# Substitutions in a minibinder against an archaeal diadenosine tetraphosphate hydrolase

The target is diadenosine tetraphosphate hydrolase from Archaea.

Target sequence: MDNCLFCGIVEERIPAYKIYEDNKHIAILDIYPAVRGQSLVLPKKHHGSYVFEMKEDDYVALMVASRNVAKLTDDKLRSLRTCMVMEGMEVNHAHIKLYPIYEVLTNIASGTIDLNKYPGHINTKHGERMSESELEKVLVKFK

Starting binder sequence: GNEPLELFLEFLESKREEAKKTKSIQKKKMFISEGTVFFRYLSFRGGAEEAAKALKEFIEEVLN

Folding the sequences together gives this model.
């Protein structure tokens, strides 16, 4: 359990773009983001990735940290809001995915709303790897 | 610090032992996913081909 990607990042054995830290959590930029500023909120202690099986106190603490990061993200990146996903299918360490949303994606601009054509604002499919320089430009906004 | 290749190979050895403890195909897929994500996350300055070969062998072994 201690030898997972996210444990390595928490222990600073693996570099990451940290945007938030409290006593029990960090948040880092996703390096394969689907949207600019997409981030992961994770506890420093290793928990399995199925967040709903966490002890209540740990679960609540993770949710509060996630809200803090979402508010920080909206403030620093000027998003309209941030969406939250609990997936955990790839790395077995608890984490919350945060997706800043900058634009409402409906056909309201066309004068017609068709709910069957709603594109969805969140895609958990990985984006392309973002360059170090682009990641640093995003990181700077949180400083 | 550890070289990315060394860190990755240590990770695979640790997970290989963990993977031997289960017959669940879904849990095996999770181990494979973890290895693949770790490989993609690291920036290899040398030994990327060796790391990729090790990952391929790990996947085959876990599925076996």
């Amino acid at each position: 359990m201690d030898n997972c990607l996210f444990c390595g990042i928490v222990e600073e054995r693996i570099p990451a773009y940290k945007i938030y830290e409290d006593n029990k959590h960090i948040a880092i930029l996703d390096i394969y983001p689907a949207v600019r500023g997409q981030s992961l909120v994770l506890p420093k202690k290793h928990h399995g990735s199925y967040v709903f099986e966490m002890k209540e106190d740990d679960y609540v603490a993770l949710m509060v940290a996630s809200r803090n990061v979402a508010k920080l993200t909206d403030d620093k990146l000027r998003s309209l809001r941030t969406c939250m996903v609990m997936e955990g299918m790839e790395v077995n360490h608890a984490h919350i995915k945060l997706y800043p949303i900058y634009e409402v994606l409906t056909n309201i601009a066309s004068g017609t709303i068709d709910l069957n054509k709603y594109p969805g604002h969140i895609n958990t499919k990985h984006g392309e790897r973002m360059s170090e320089s682009e990641l640093e430009k995003v990181l700077v906004k949180f400083k | 610090g550890n070289e990315p290749l060394e860190l990755f190979l240590e990770f695979l050895e640790s997970k290989r032992e963990e993977a031997k403890k289960t017959k669940s195909i879904q849990k095996k897929k999770m181990f494979i996913s973890e290895g693949t994500v770790f490989f993609r996350y690291l920036s290899f300055r040398g030994g990327a081909e060796e790391a990729a070969k090790a990952l391929k062998e790990f996947i085959e072994e876990v599925l076996n």

All structures and outcomes described here are computed predictions, not experimental measurements.

## 1. F38G+Y41K

The F38G+Y41K form of the binder is predicted to grip the target less tightly. In the parent, here the starting design, both rings project from helix 2 onto a hydrophobic patch: F38 meets target L5 and I14, and Y41 meets those residues as well as I9 and I31. Glycine removes one ring and lysine replaces the other with a charged chain, which probably leaves the patch poorly covered. The variant cannot be placed reliably on the target, and the parent stays.

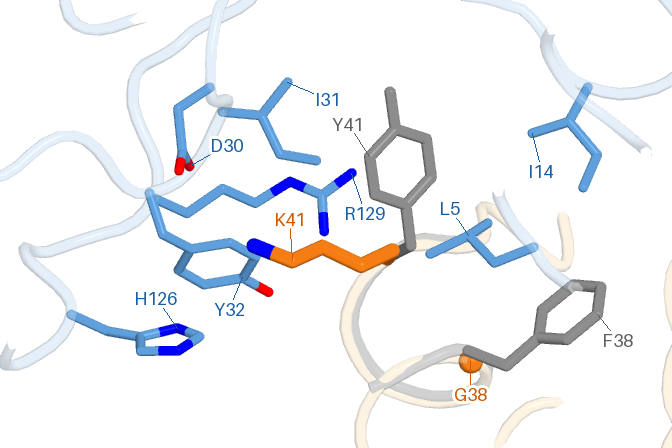
F38G and Y41K overlaid on the parent's pose near target L5, I14 and I31, with old side chains gray, new ones orange and target residues blue. The close-ups each come from a single predicted structure, whose polar contacts are dashed; the text follows the consensus of the predictions, so the two can differ.

## 2. S14H+E34L

S14H+E34L weakens predicted affinity for the target. Binder S14, in helix 1, has no consistent contact. E34, in helix 2, lies against target V91 and N92 and hydrogen-bonds to the N92 backbone, a bond that a leucine side chain cannot make. That loss may matter, but the variant's position is uncertain and S14H could also contribute. Neither substitution is kept.

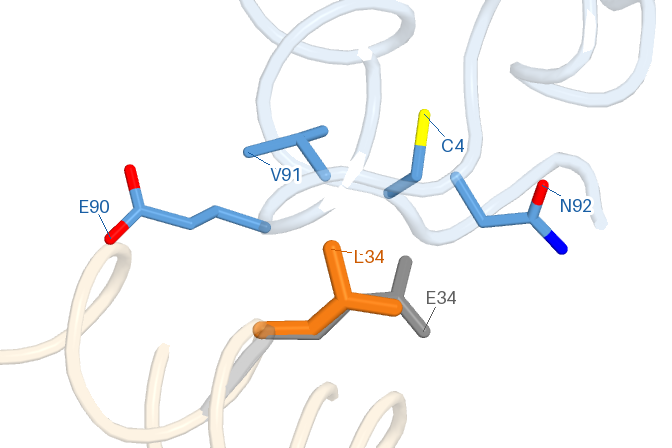
E34L overlaid on the parent's pose beside target E90, V91 and N92.

## 3. S14H+E34Y

The S14H+E34Y variant's predicted affinity falls below the parent's. Tyrosine can hydrogen-bond, but its bulky ring is unlikely to present a polar group to the target N92 backbone as glutamate does. Again no dependable pose emerges, and the variant is dropped. Because steps 2 and 3 share S14H, they do not isolate position 34.

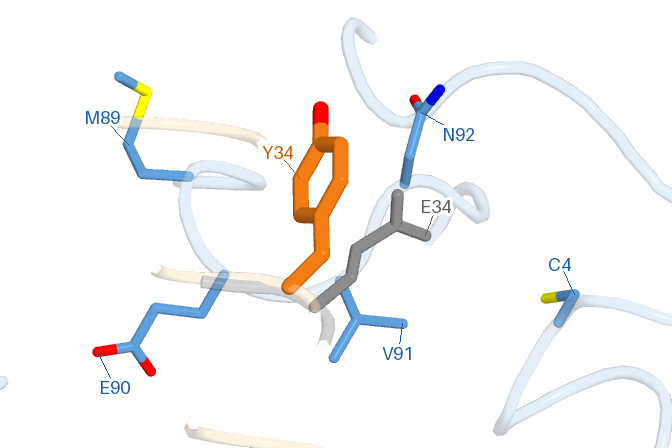
E34Y beside target E90, V91 and N92.

## 4. S33R+F44G

Against the parent, the S33R+F44G variant wins on predicted affinity. S33, in helix 2, only grazes target M89 and E90, whereas arginine reaches along E90 and forms a salt bridge with it. Loop position 44 has no lasting contact as either phenylalanine or glycine.

Elsewhere, binder E3 and P4 gain contact with target R13 and I14, respectively. Binder E34 trades a backbone hydrogen bond with target E90 for packing against it, V37 leaves target V91, and S43 loses its hydrogen bond to target R129. The new charge pair is a plausible source of the gain, although F44G may share the credit. Both substitutions are carried forward.

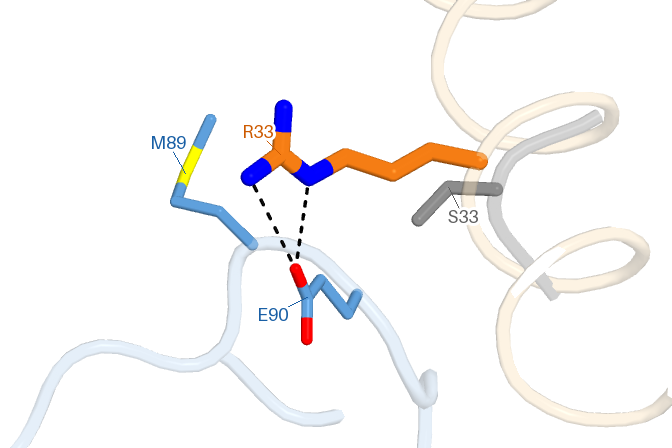
S33R beside target M89 and E90.

## 5. F11Y+Y41F

The predicted effect of F11Y+Y41F is strongly unfavorable for binding. Binder F11, in helix 1, rests against target N3 and acquires a hydroxyl. Y41 loses its hydroxyl, the likely donor of the hydrogen bond it now makes to the target P15 backbone. An aromatic ring alone may therefore be insufficient at position 41, though the two changes cannot be separated. The variant has no well-defined placement and is discarded.

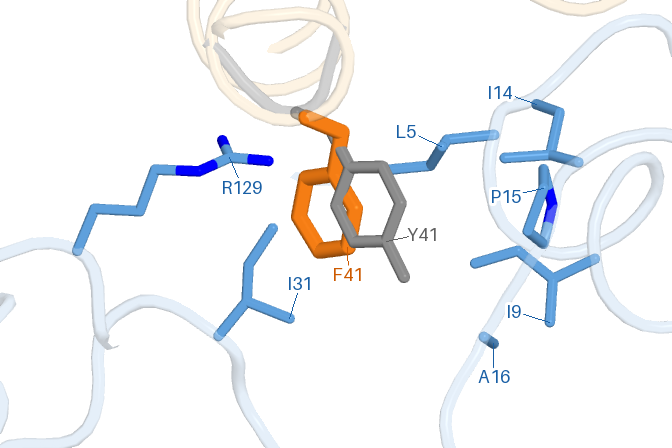
Y41F among target L5, I9, I14, P15 and I31.

## 6. F11L+E34Y

Put simply, F11L+E34Y is expected to make the binder stick much less tightly. Leucine offers target N3 a smaller surface than the F11 ring, and tyrosine replaces the glutamate fitted against target E90, V91 and N92. The pose is unresolved and the parent stays. E34Y has now accompanied a predicted loss without S14H, which adds to the suspicion that this site suits glutamate.

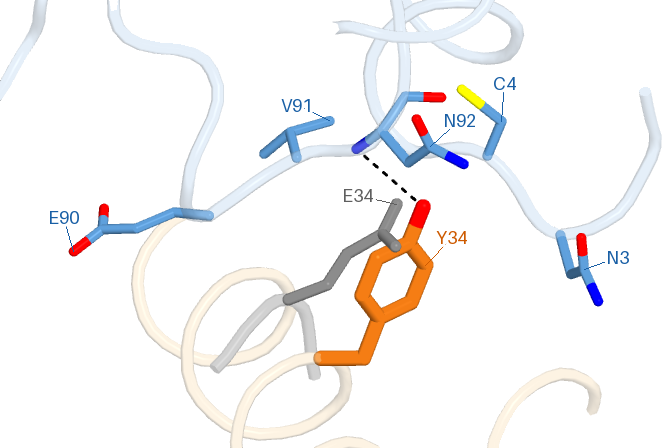
E34Y near target C4, E90, V91 and N92.

## 7. L7K+V37A

The L7K+V37A form is predicted to hold the target less tightly. Binder L7, in helix 1, contacts target R13 and I14, so lysine would bring a positive charge next to an arginine and a nonpolar side chain. V37A shortens the helix 2 residue that touches target E90. Either change could be responsible on this evidence, since the variant cannot be positioned with confidence. It is not kept.

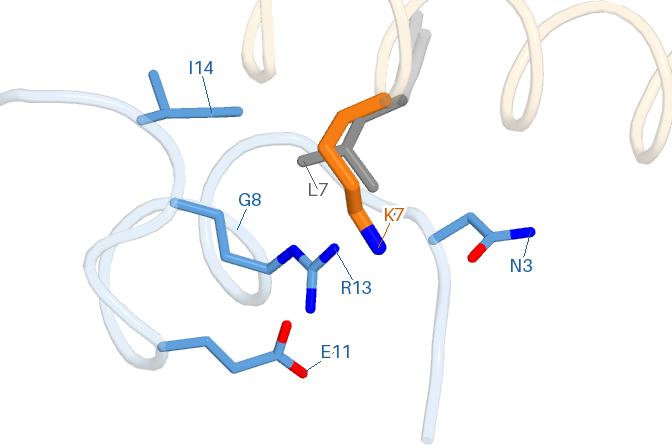
L7K near target R13 and I14.

## 8. P4L+R33F

P4L+R33F greatly weakens predicted affinity. Binder P4 sits against target I14 at the start of helix 1, and leucine changes both its shape and its backbone constraint. Phenylalanine at position 33 cannot reproduce the salt bridge to target E90. Both changes are plausible liabilities, but no trustworthy pose is available to distinguish them. The parent is retained.

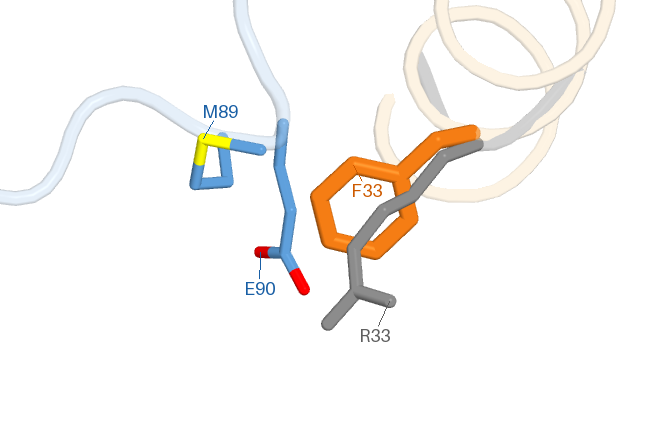
R33F overlaid on the parent's pose beside target M89 and E90.

## 9. L7V+V37A

The L7V+V37A variant's predicted affinity rises above the parent's. The smaller side chains keep their partners: V7 contacts target R13 and I14, and A37 contacts target E90. In addition, binder E10 forms a salt bridge with target R13, while R33 and S43 gain hydrogen bonds to the target M89 backbone and Y32, respectively. Reduced bulk may let the helices settle into these polar contacts.

Step 7 has the same parent and also contains V37A, so the comparison favors valine over lysine at position 7. It does not show whether V37A itself helps. Both substitutions pass into the new parent.

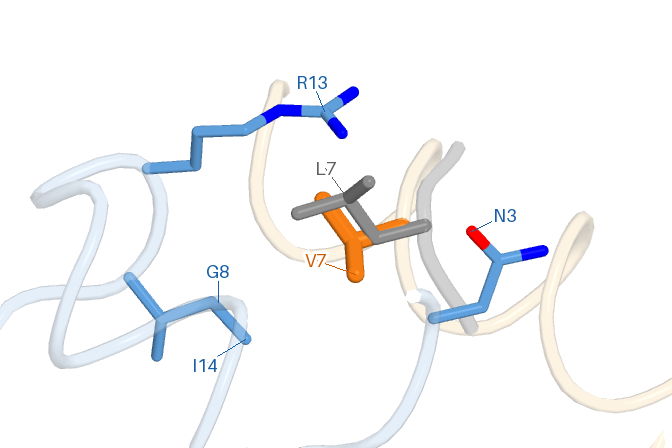
L7V near target R13 and I14.

## 10. E3H+F38M

Against the parent, the E3H+F38M variant loses heavily on predicted affinity. Histidine lacks the negative charge with which binder E3 pairs with target R13. Methionine keeps position 38 hydrophobic, but its flexible chain may cover target L5 and I14 less well than a flat ring. The binder's placement becomes uncertain, so both explanations are tentative. The variant is set aside.

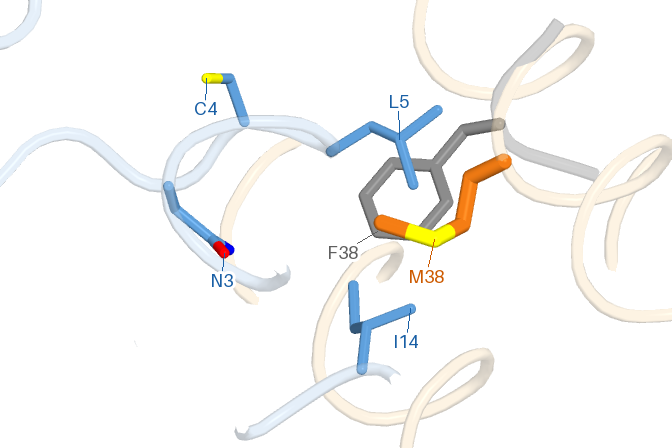
F38M near target C4, L5 and I14.

## 11. F38N+Y41F

F38N+Y41F has a strongly unfavorable predicted effect on binding. Asparagine puts a small polar group where F38 covers target L5 and I14, and Y41F again removes the hydroxyl available to the target P15 backbone. No reliable pose results, and the parent stays. Glycine, methionine and asparagine at position 38 all accompany predicted losses, consistent with a preference for the ring, although none is tested alone.

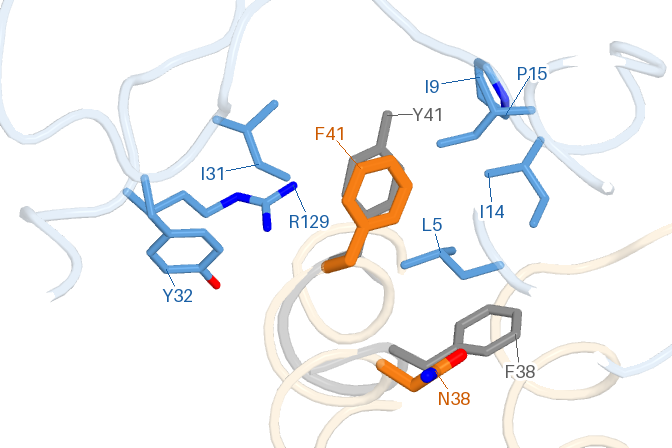
F38N and Y41F near target L5, I9, I14, P15 and I31.

## 12. E34R+S43H

In short, E34R+S43H is predicted to make the binder stick far less tightly. Arginine might seem suited to the nearby target E90, but it cannot accept a hydrogen bond from the N92 backbone as glutamate can. At the end of helix 2, S43 hydrogen-bonds to target Y32 and R129, and histidine may be too large to preserve that arrangement. The variant lacks a credible pose and is not carried forward.

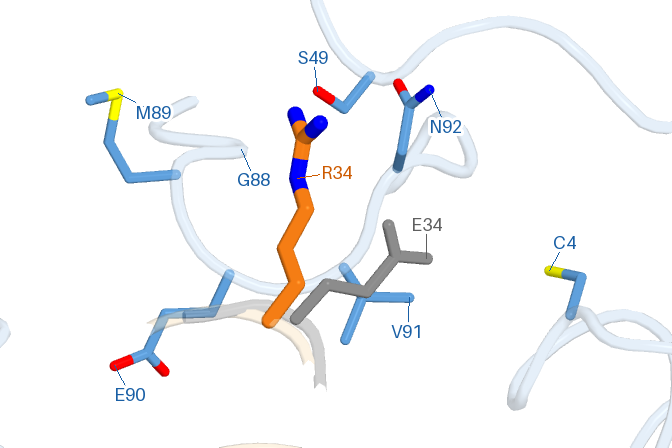
E34R near target M89, E90, V91 and N92.

## 13. M30Q+R45F

The M30Q+R45F form is predicted to grip the target much more tightly. M30, in helix 2, touches target M89, whereas glutamine has no consistent partner. Loop position 45 contacts target P15 both before and after the change. Binder F38 gains contact with target C4, while R33 loses its salt bridge to target E90 and S43 loses a backbone hydrogen bond to target R129.

Aromatic rings often stack well against proline, and R45F also removes a positive charge in the vicinity of target R129. These effects may help, but the contacts do not fully explain so large a gain, and neither substitution is isolated. Both are kept.

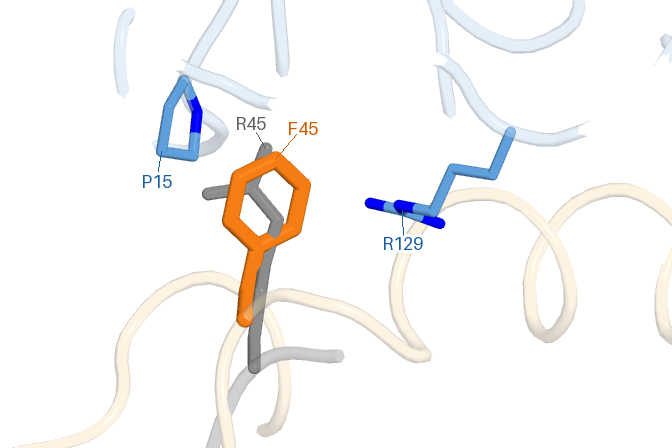
R45F near target P15 and R129.

## 14. F11L+E34K

F11L+E34K sharply weakens predicted affinity. As in step 6, leucine replaces the ring that meets target N3. Lysine reverses the charge at position 34 and, like arginine, cannot accept a hydrogen bond from the target N92 backbone. The complex is poorly defined and the parent stands. An opposite charge near target E90 does not appear to compensate for what this pair removes.

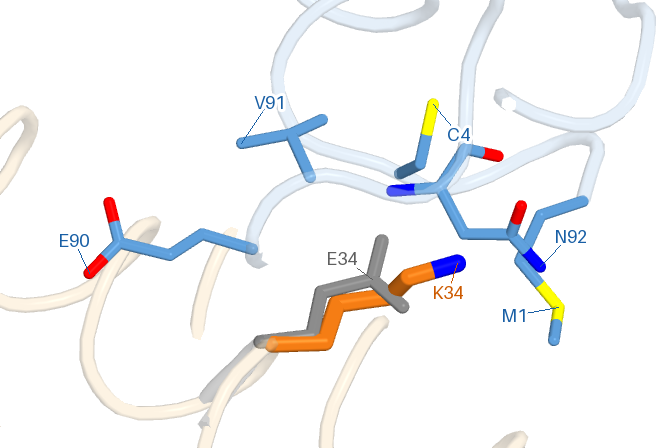
E34K overlaid on the parent's pose near target E90, V91 and N92.

## 15. V7Q+Y41I

The V7Q+Y41I variant's predicted affinity sinks far below the parent's. Glutamine puts a longer, polar chain where V7 meets target R13 and I14. Isoleucine is hydrophobic, but it lacks tyrosine's reach across target L5, I9, I14 and I31 and has no hydroxyl for the P15 backbone. Both changes probably disturb the packing around target I14, although the variant's pose is too uncertain to confirm this. It is discarded.

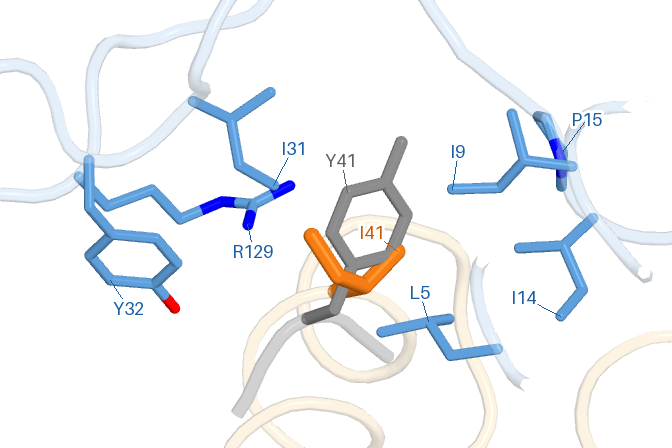
Y41I among target L5, I9, I14, P15 and I31.

## 16. R33E+A37Q

Against the parent, the R33E+A37Q variant loses on predicted affinity. R33 hydrogen-bonds to the target M89 backbone, whereas glutamate gives up that bond and places its negative charge against target E90. Q37 still touches E90, but binder E34 no longer does, and binder R40 loses its salt bridge to E90 and its hydrogen bond to target H126.

Charge repulsion and added bulk may together disrupt this polar network. New contacts from binder E10 and F11 to target N3 and C4, respectively, apparently do not compensate. The parent is retained.

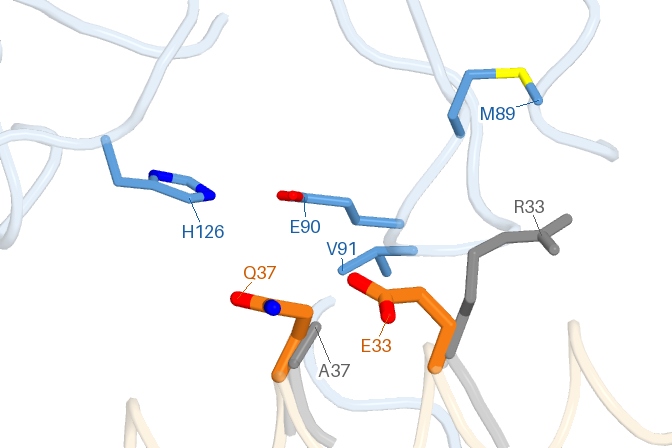
R33E and A37Q near target M89, E90, V91 and H126.

## 17. E3Y+G44R

The computed effect of E3Y+G44R is strongly unfavorable for binding. Tyrosine at position 3 still touches target R13 but loses the salt bridge. G44 only brushes target R129 and E132, whereas arginine lies against target I31 and R129 and hydrogen-bonds to the M130 backbone. This brings like charges together at R129, and binder Y41 and S43 lose hydrogen bonds to target R129 and Y32, respectively. The added packing seems to be outweighed by poorer charge matching and lost bonds. Neither substitution is kept.

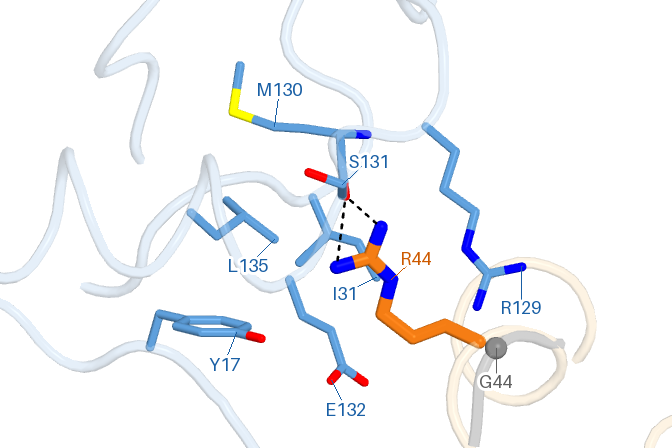
G44R near target I31, R129, M130 and E132.

## 18. E34L+S43T

Put simply, E34L+S43T is expected to make the binder stick much less tightly. Leucine again removes the side chain that bonds to the target N92 backbone. Threonine retains a hydroxyl for target Y32, though its extra methyl group could alter the geometry. The history of position 34 makes E34L the likelier cause, but the variant has no settled pose and S43T is not tested alone. The parent stays.

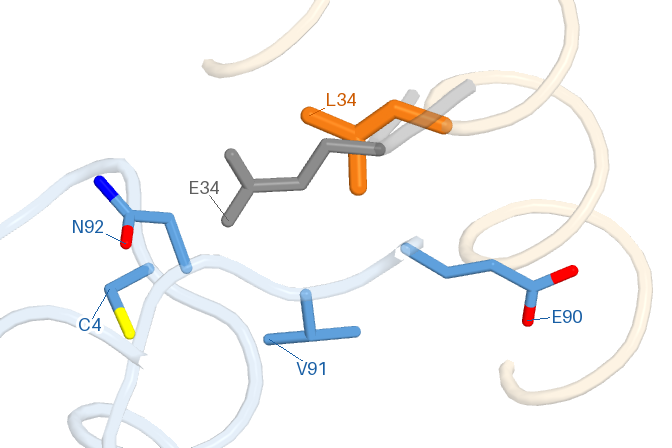
E34L beside target E90, V91 and N92.

## Final design

The best design is the step 13 variant, which carries L7V+M30Q+S33R+V37A+F44G+R45F. Its predicted affinity is far better than that of the starting design, and its interface is modelled with confidence.

Final binder sequence: GNEPLEVFLEFLESKREEAKKTKSIQKKKQFIREGTAFFRYLSGFGGAEEAAKALKEFIEEVLN

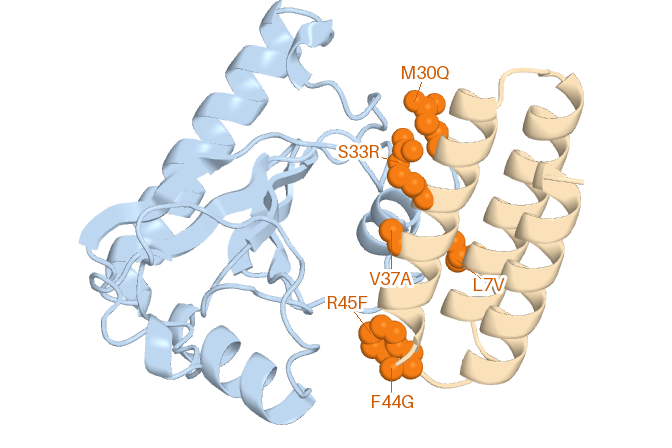
The final complex, with the target pale blue, the binder pale orange and side chains that differ from the start as orange spheres.

## What the predictions favor

Because every step changes two residues, the preferences at individual positions are inferences. The predictions favor aromatic coverage of the target's hydrophobic patch, with binder F38 against C4, L5 and I14, and binder Y41 against L5, I9, I14 and I31, its hydroxyl available to the P15 backbone. Binder F45 and F11 add rings against target P15 and N3. Along helix 1, they favor compact nonpolar P4 and V7 beside target I14, and acidic E3 and E10 paired with target R13.

At the target's M89–N92 loop, the favored binder keeps E34 for the N92 backbone, R33 for the M89 backbone, a small residue at position 37, and R40 bridging target E90 and H126. Small residues also suit the end of helix 2, where binder S43 bonds to target Y32 and position 44 is glycine. The contact between binder position 30 and target M89 appears dispensable.

The predictions argue against replacing E34, F38 or Y41, even with the similar side chains tried at positions 38 and 41. They also disfavor long polar residues at position 7, loss of the acid at position 3, a negative charge at position 33 beside target E90, and a positive charge at position 44 beside target R129.